The target is a WXG100 family type VII secretion target.

Target sequence: MTNANVTAGANHLKHALRDLMEKWEATKATWNDQVRRDFEERQLVPLESAVNAALNGMQELAEVLGRVRFECSDRNDSSW

Starting nanobody sequence: QVQLVESGGGLVQAGGSLRLSCAASGSLSSSYVMGWYRQAPGKQRELVAAINSEGDTLYGDFVKGRFTISRGNAKNTVYLQMNSLSVEDTAVYYCAAGRGFFSLRRAEYWGQGTQVTVSS

This is the structural model for those sequences.
Amino acid sequence: MTNANVTAGANHLKHALRDLMEKWEATKATWNDQVRRDFEERQLVPLESAVNAALNGMQELAEVLGRVRFECSDRNDSSW
Amino acid sequence: QVQLVESGGGLVQAGGSLRLSCAASGSLSSSYVMGWYRQAPGKQRELVAAINSEGDTLYGDFVKGRFTISRGNAKNTVYLQMNSLSVEDTAVYYCAAGRGFFSLRRAEYWGQGTQVTVSS
């Protein structure tokens, strides 16, 4: 797995969350009762928090993978 | 003890523009989502626009490109540029700050509101 693959996955996740937000906001035109508000609080608020945490973790992973790859390549070359 | 202070409201003719500002005083984390809600008499409060710390924005569907939210360099001030205003935009506009886009309706902090009145 490469940091480029992790970065592409994070971009897909970010775009999916934004798409959900836009579609959810649009539903208010035809659905705006307490059931909708309850769903938002119980499901979407925690989902946004979890997605943001995942995005932060993926960014950290991509940085670590980039450093490991550079250090391993550099160290192997030096061994020769 | 964060306070949100709105400014820039007022009376404007239909087709006109206004720019609202909201400044947070006190220790508001830069990670908060900030945004604007509005409430007309007899109607429920509705999202106008919101912006997070990374610059992502969300707009109410009635905005249709007429309004633009932005965040100042220090990230404790947000602006709402409102163009092509119509009578239906007449409302009290409230600044809000919360921990996410979906939670902003029940934001931890609210301003006292600024009146925007659009005359025909």

Every structure and every effect on binding described here is computed rather than measured.

## Mutant 1: positions 58, 102 and 103

Mutating the binder's leucine 58 to asparagine, phenylalanine 102 to tyrosine and serine 103 to tryptophan seems to diminish predicted affinity. In the starting design, which serves as the template, Leu58 in CDR2 rests against target Met21 and Glu22. In CDR3, Ser103 meets target Val45, and Phe102 occupies a largely hydrophobic patch that includes target Leu20, Met21, Trp24 and Leu44. The mutant cannot be placed reliably, no single mutation can be blamed, and the template stands.

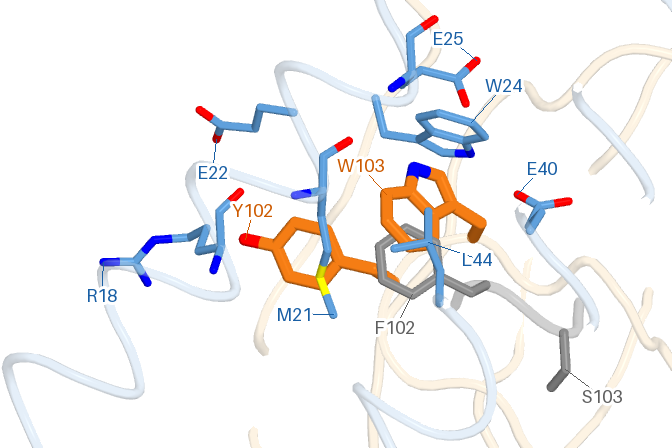
Phenylalanine 102 to tyrosine and serine 103 to tryptophan, overlaid on the template's pose, with old side chains gray, new ones orange and target residues, including Met21 and Trp24, blue. In every panel, a dashed line is a polar contact in that particular model; the discussion ignores those that don't recur across predictions.

## Mutant 2: position 102

The modelled interface after mutating phenylalanine 102 to methionine is plausibly more stable. Met102 gives up target Leu20 but keeps the ring's other contacts and the backbone hydrogen bond to target Glu48. Binder Asp61 also gains a backbone hydrogen bond to target Glu25, despite their like charges. The flexible side chain may let the binder settle differently, and this mutant becomes the template.

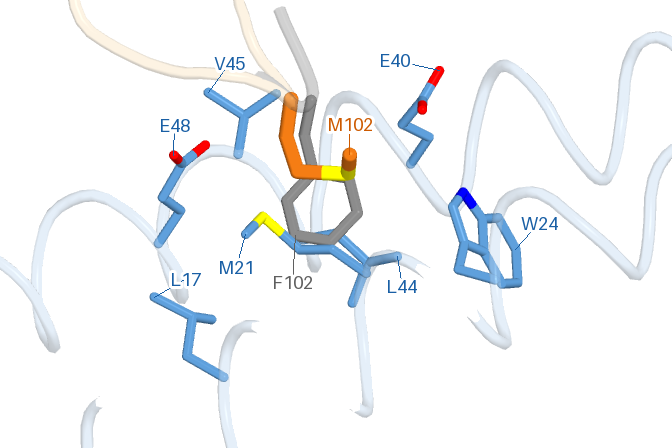
Phenylalanine 102 to methionine, among target Met21, Trp24, Leu44 and Glu48.

## Mutant 3: position 100

The mutation here is glycine 100 to arginine: predicted binding worsens greatly. Gly100, in CDR3, only grazes target Glu48. Arginine could in principle pair with that acid, but no dependable complex emerges, perhaps because so long a charged side chain is hard to accommodate. The template keeps glycine.

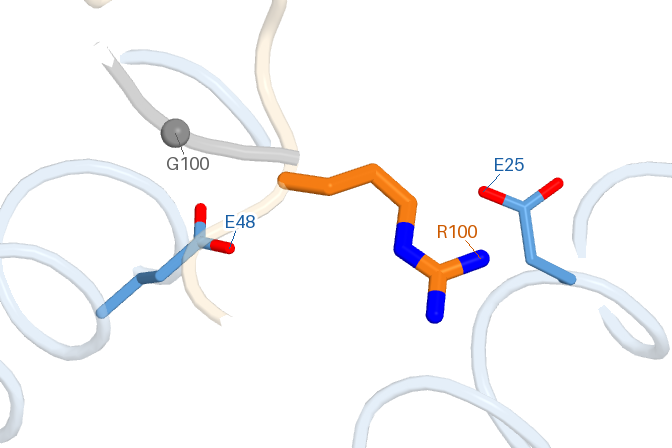
Glycine 100 to arginine, with target Glu25 and Glu48.

## Mutant 4: positions 101 and 106

In simulations of the complex, the mutant carrying phenylalanine 101 to tryptophan and arginine 106 to tyrosine is predicted to bind far less favorably than the template. Within the template's CDR3, Phe101 lies against target Met21, and Arg106 forms a salt bridge with target Glu41. The mutant's placement is uncertain, and either the larger ring or the lost charge could be responsible. Neither mutation is kept.

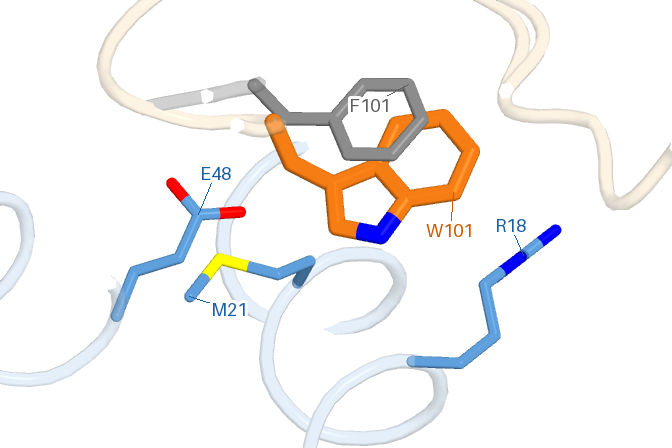
Phenylalanine 101 to tryptophan, with target Arg18, Met21 and Glu48.

## Mutant 5: positions 59 and 102

Mutating tyrosine 59 to arginine and methionine 102 to isoleucine seems to diminish predicted affinity sharply. Tyr59 in CDR2 only brushes target Glu25, whereas Met102 makes extensive contact. Branched isoleucine may fit the hydrophobic patch poorly, but the mutant has no reliable pose and the two effects cannot be separated. The template is unchanged.

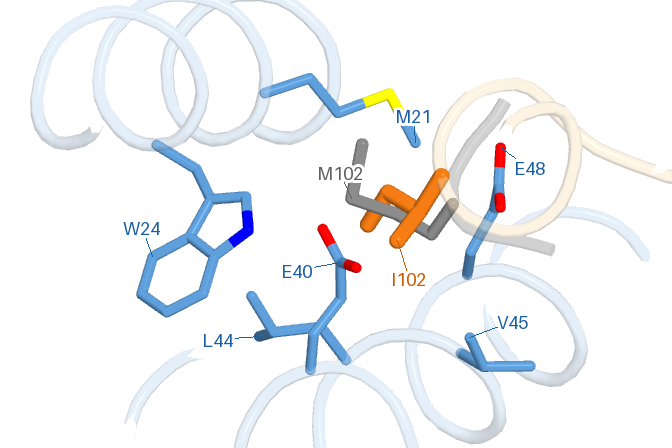
Methionine 102 to isoleucine, among target Met21, Trp24, Leu44 and Val45.

## Mutant 6: positions 56, 100 and 101

After mutating aspartate 56, glycine 100 and phenylalanine 101 each to asparagine, the modelled interface is plausibly much less stable. In the template, Asp56 in CDR2 leans on target Arg18, and Phe101 covers target Met21. No convincing arrangement is found for the mutant, which is set aside. A small amide is probably a poor substitute for the ring, although the other mutations may contribute.

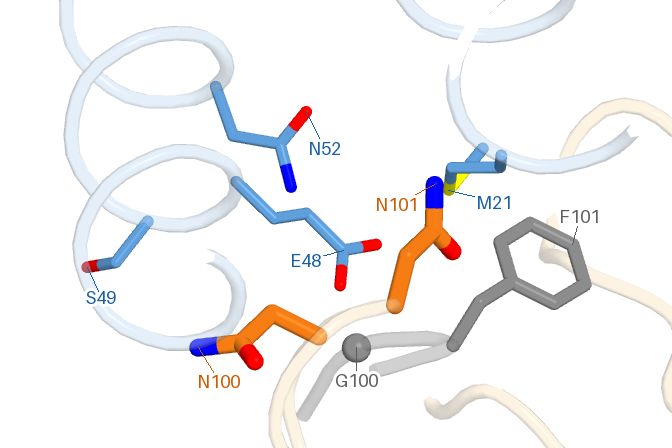
Glycine 100 and phenylalanine 101 to asparagine, overlaid on the template's pose, with target Met21, Glu48 and Asn52.

## Mutant 7: position 103

Here serine 103 is mutated to arginine: computed binding worsens greatly. Ser103 sits against target Val45, and the arginine mutant has no well-defined position on the target. A long, positive side chain may be unwelcome in this version of the loop, which already carries Arg105 and Arg106. The template retains serine.

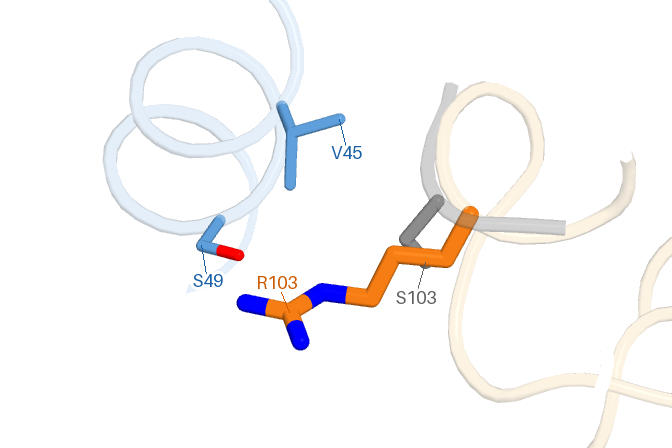
Serine 103 to arginine, with target Val45 and Ser49.

## Mutant 8: positions 54 and 102

In complex with the target, the mutant with glutamate 54 to aspartate and methionine 102 to phenylalanine is expected to bind less favorably than the template. The shorter acid in CDR2 scarcely reaches target Lys14, losing a salt bridge. Phe102 regains target Leu20, but hydrogen bonds from binder Gln44 to target Arg37 and from binder Asp61 to target Glu25 disappear. The result agrees with mutant 2, and neither mutation is adopted.

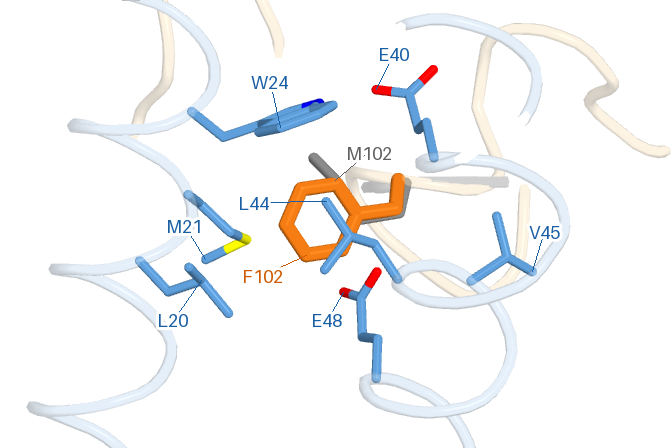
Methionine 102 to phenylalanine, among target Leu20, Met21, Trp24 and Leu44.

## Mutant 9: positions 57, 58 and 102

Mutating threonine 57 to tyrosine, leucine 58 to isoleucine and methionine 102 to tryptophan seems to diminish computed affinity severely. In the template, Thr57 makes a backbone hydrogen bond to target Arg18, and Leu58 touches target Glu22. Tryptophan may be too bulky for the space Met102 fills, though the mutant's contacts cannot be established. All three mutations are dropped.

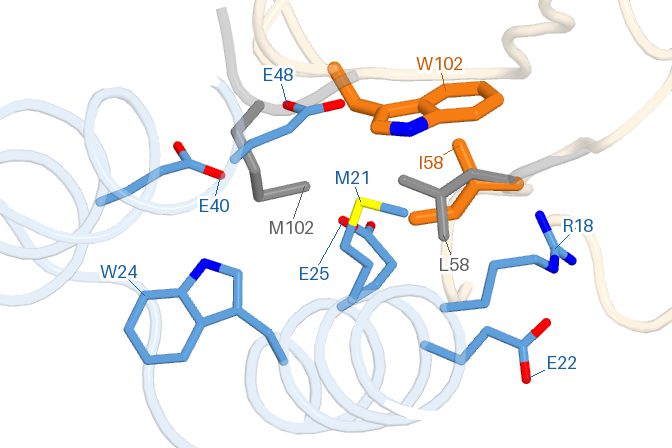
Methionine 102 to tryptophan and leucine 58 to isoleucine, overlaid on the template's pose, with target Met21, Glu22 and Trp24.

## Mutant 10: positions 102, 103 and 105

The predicted interface after mutating methionine 102 to phenylalanine, serine 103 to arginine and arginine 105 to aspartate is plausibly more stable. The binder shifts, and Phe102 reaches target Leu17 and Leu20 while leaving Glu40 and Val45. Arg103 keeps the contact with target Val45 and adds a salt bridge to target Glu41. Whereas the template's Arg105 hardly engages the target, Asp105 pairs with target Lys28 and Arg36, albeit close to the like-charged Glu40. Costs elsewhere include the salt bridge from binder Glu54 to target Lys14.

Arg103 alone was strongly unfavorable, and phenylalanine earlier trailed methionine, so context evidently matters. The charge reversal at 105 may help the loop accept another arginine, although no mutant isolates it. All three mutations enter the template.

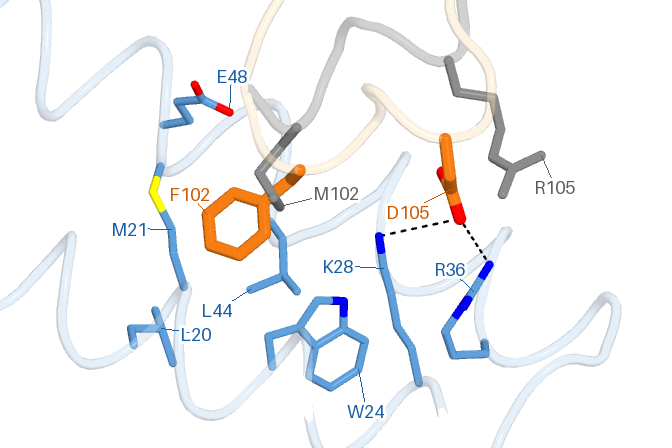
Methionine 102 to phenylalanine and arginine 105 to aspartate, with target Leu20, Trp24, Lys28 and Arg36.

## Mutant 11: position 101

For phenylalanine 101 to leucine, the predicted consequence is much weaker binding. Phe101 lies against target Met21 and Glu48, with a backbone hydrogen bond to the latter. Leucine yields no trustworthy complex, suggesting that hydrophobicity alone is insufficient and that the ring's size or flat shape matters. Phe101 stays.

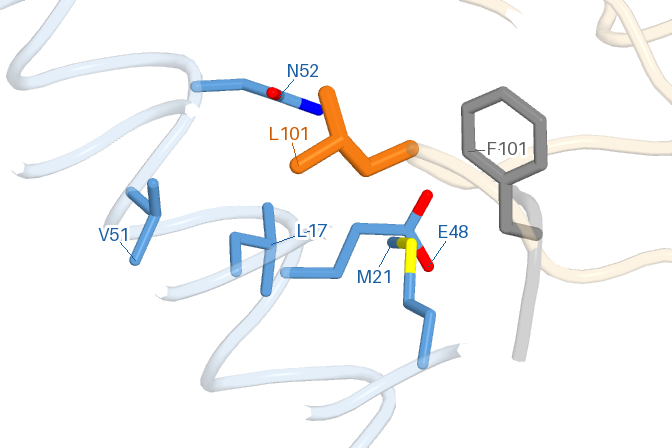
Phenylalanine 101 to leucine, overlaid on the template's pose, with target Leu17, Met21 and Glu48.

## Mutant 12: positions 98 and 100

In simulations, the mutant combining glycine 98 to alanine and glycine 100 to leucine is predicted to bind more favorably than the template. Position 98 in CDR3 has no persistent target contact before or after, while Leu100 presses against target Glu48, which glycine only skimmed. Binder Asp56 loses its salt bridge to target Lys14, and binder Arg106 its contact with target Arg37. Added packing, a stiffer loop or both may outweigh these losses. The two mutations are carried forward.

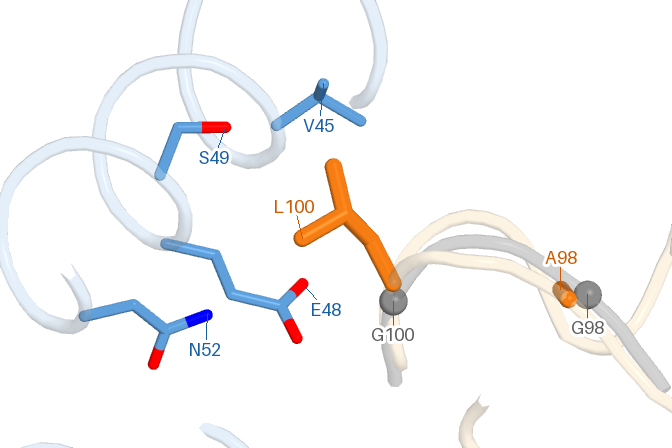
Glycine 98 to alanine and glycine 100 to leucine, with target Val45, Glu48, Ser49 and Asn52.

## Mutant 13: position 102

Mutating phenylalanine 102 to tyrosine seems to diminish predicted affinity greatly. The binder moves, and Tyr102 retains only target Met21 and the backbone hydrogen bond to Glu48, abandoning target Leu20, Trp24 and Leu44. The added hydroxyl is probably costly to bury among these nonpolar side chains. The template keeps phenylalanine.

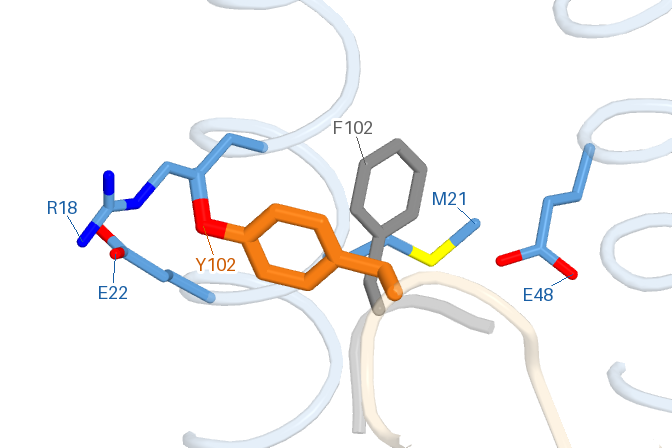
Phenylalanine 102 to tyrosine, with the template overlaid on the new pose, beside target Arg18, Met21, Glu22 and Glu48.

## Mutant 14: positions 102 and 106

After mutating phenylalanine 102 to tryptophan and arginine 106 to histidine, the computed interface is plausibly far less stable. The template's Arg106 forms salt bridges with target Glu40 and Glu41, which a shorter, mostly neutral histidine is unlikely to reproduce. Tryptophan may also crowd the hydrophobic patch. The mutant's geometry is too uncertain to test either idea, and the template stands.

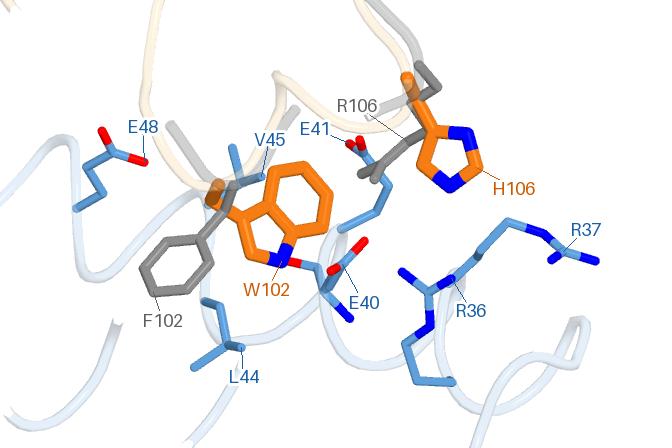
Phenylalanine 102 to tryptophan and arginine 106 to histidine, overlaid on the template's pose, with target Glu40, Glu41 and Leu44.

## Mutant 15: position 102

The mutation examined here is phenylalanine 102 to isoleucine: modelled binding worsens greatly. Ile102 still touches target Met21, Trp24 and Leu44, but trades packing against Leu20 and Glu48 for Glu40 and Val45. Neighboring binder Phe101 leaves target Met21 for Glu48. The shorter, branched side chain apparently fills the patch less well and unsettles its neighbor. It is not retained.

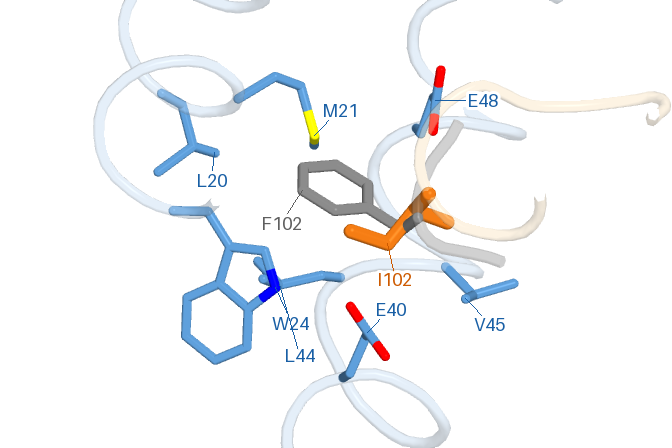
Phenylalanine 102 to isoleucine, among target Leu20, Met21, Trp24 and Val45.

## Mutant 16: positions 58, 100 and 103

With leucine 58 to histidine, leucine 100 to arginine and arginine 103 to tryptophan, the mutant is predicted to bind far less favorably than the template. These mutations replace the side chains that meet target Met21, Glu22 and Glu48, and remove a charge paired with target Glu41. No credible pose results. Arg100 was already unfavorable alone, but need not be the only cause. None is kept.

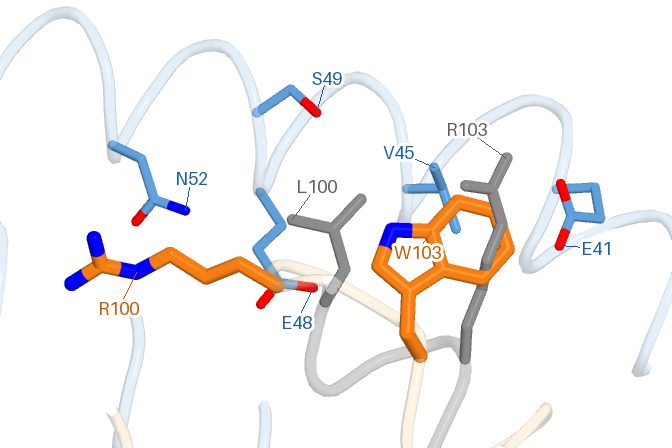
Leucine 100 to arginine and arginine 103 to tryptophan, overlaid on the template's pose, with target Glu41, Val45 and Glu48.

## Mutant 17: positions 100 and 106

Mutating leucine 100 to asparagine and arginine 106 to leucine seems to diminish predicted affinity sharply. Asn100 touches target Val45 and Glu48 and hydrogen-bonds to Ser49, while binder Asp56 regains its salt bridge to target Lys14. Leu106, however, merely rests against target Arg37, forfeiting the salt bridges to Glu40 and Glu41. That loss may outweigh the gains, although neither mutation is tested alone. The template is unchanged.

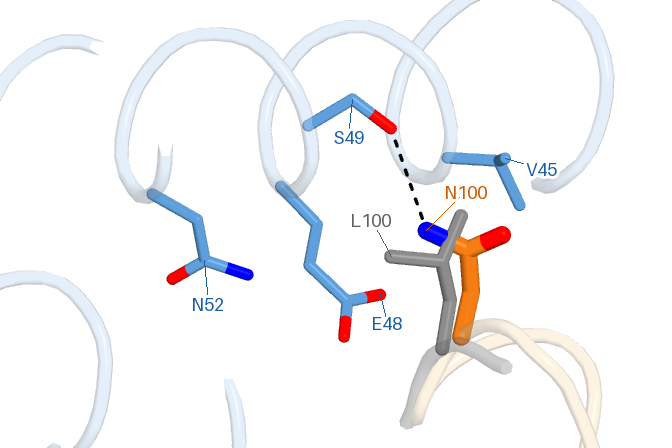
Leucine 100 to asparagine, with target Val45, Glu48, Ser49 and Asn52.

## The final design and what the predictions favor

The best design is mutant 12, which has a confidently modelled interface and is predicted to bind far better than the starting nanobody. It carries glycine 98 to alanine, glycine 100 to leucine, serine 103 to arginine and arginine 105 to aspartate.

Final sequence: QVQLVESGGGLVQAGGSLRLSCAASGSLSSSYVMGWYRQAPGKQRELVAAINSEGDTLYGDFVKGRFTISRGNAKNTVYLQMNSLSVEDTAVYYCAAARLFFRLDRAEYWGQGTQVTVSS

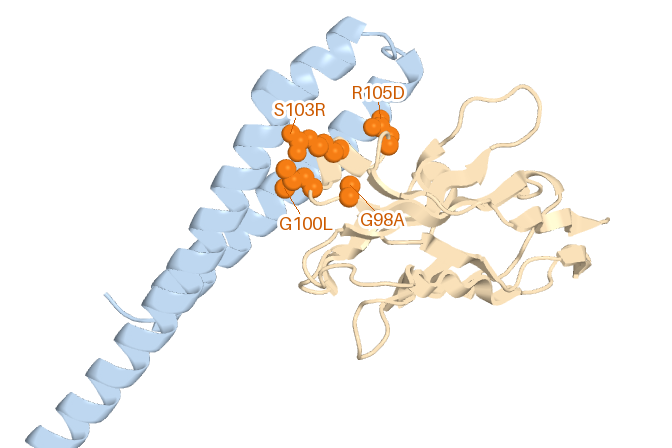
The whole final complex, with the target pale blue, the binder pale orange and side chains that differ from the start as orange spheres.

The predictions favor a binder whose CDR3 lays two phenylalanines against the target's helices. Phe101 covers target Met21 and Glu25, Phe102 fills the patch formed by target Leu20, Met21, Trp24 and Leu44, and both make backbone hydrogen bonds to target Glu48. Methionine is preferred at 102 in the earlier loop but is untested in the final one. Leu100, favored together with Ala98, extends the packing against target Glu48. Outside CDR3, framework Leu47 meets target Glu25, and Leu58 meets target Met21 and Glu22.

Around this core, the predictions favor complementary charges: binder Arg103 against target Glu41, binder Arg106 against target Glu40 and Glu41, and binder Asp105 against target Lys28. These are best treated as a set, since Arg103 introduced alone is strongly disfavored.

The clearest substitutions to avoid, each tested singly, are arginine at 100, leucine at 101, and tyrosine or isoleucine at 102. Tryptophan at 101, 102 or 103 and replacements of Leu58 or Arg106 are also suspect, though less firmly, because they appear only alongside other mutations.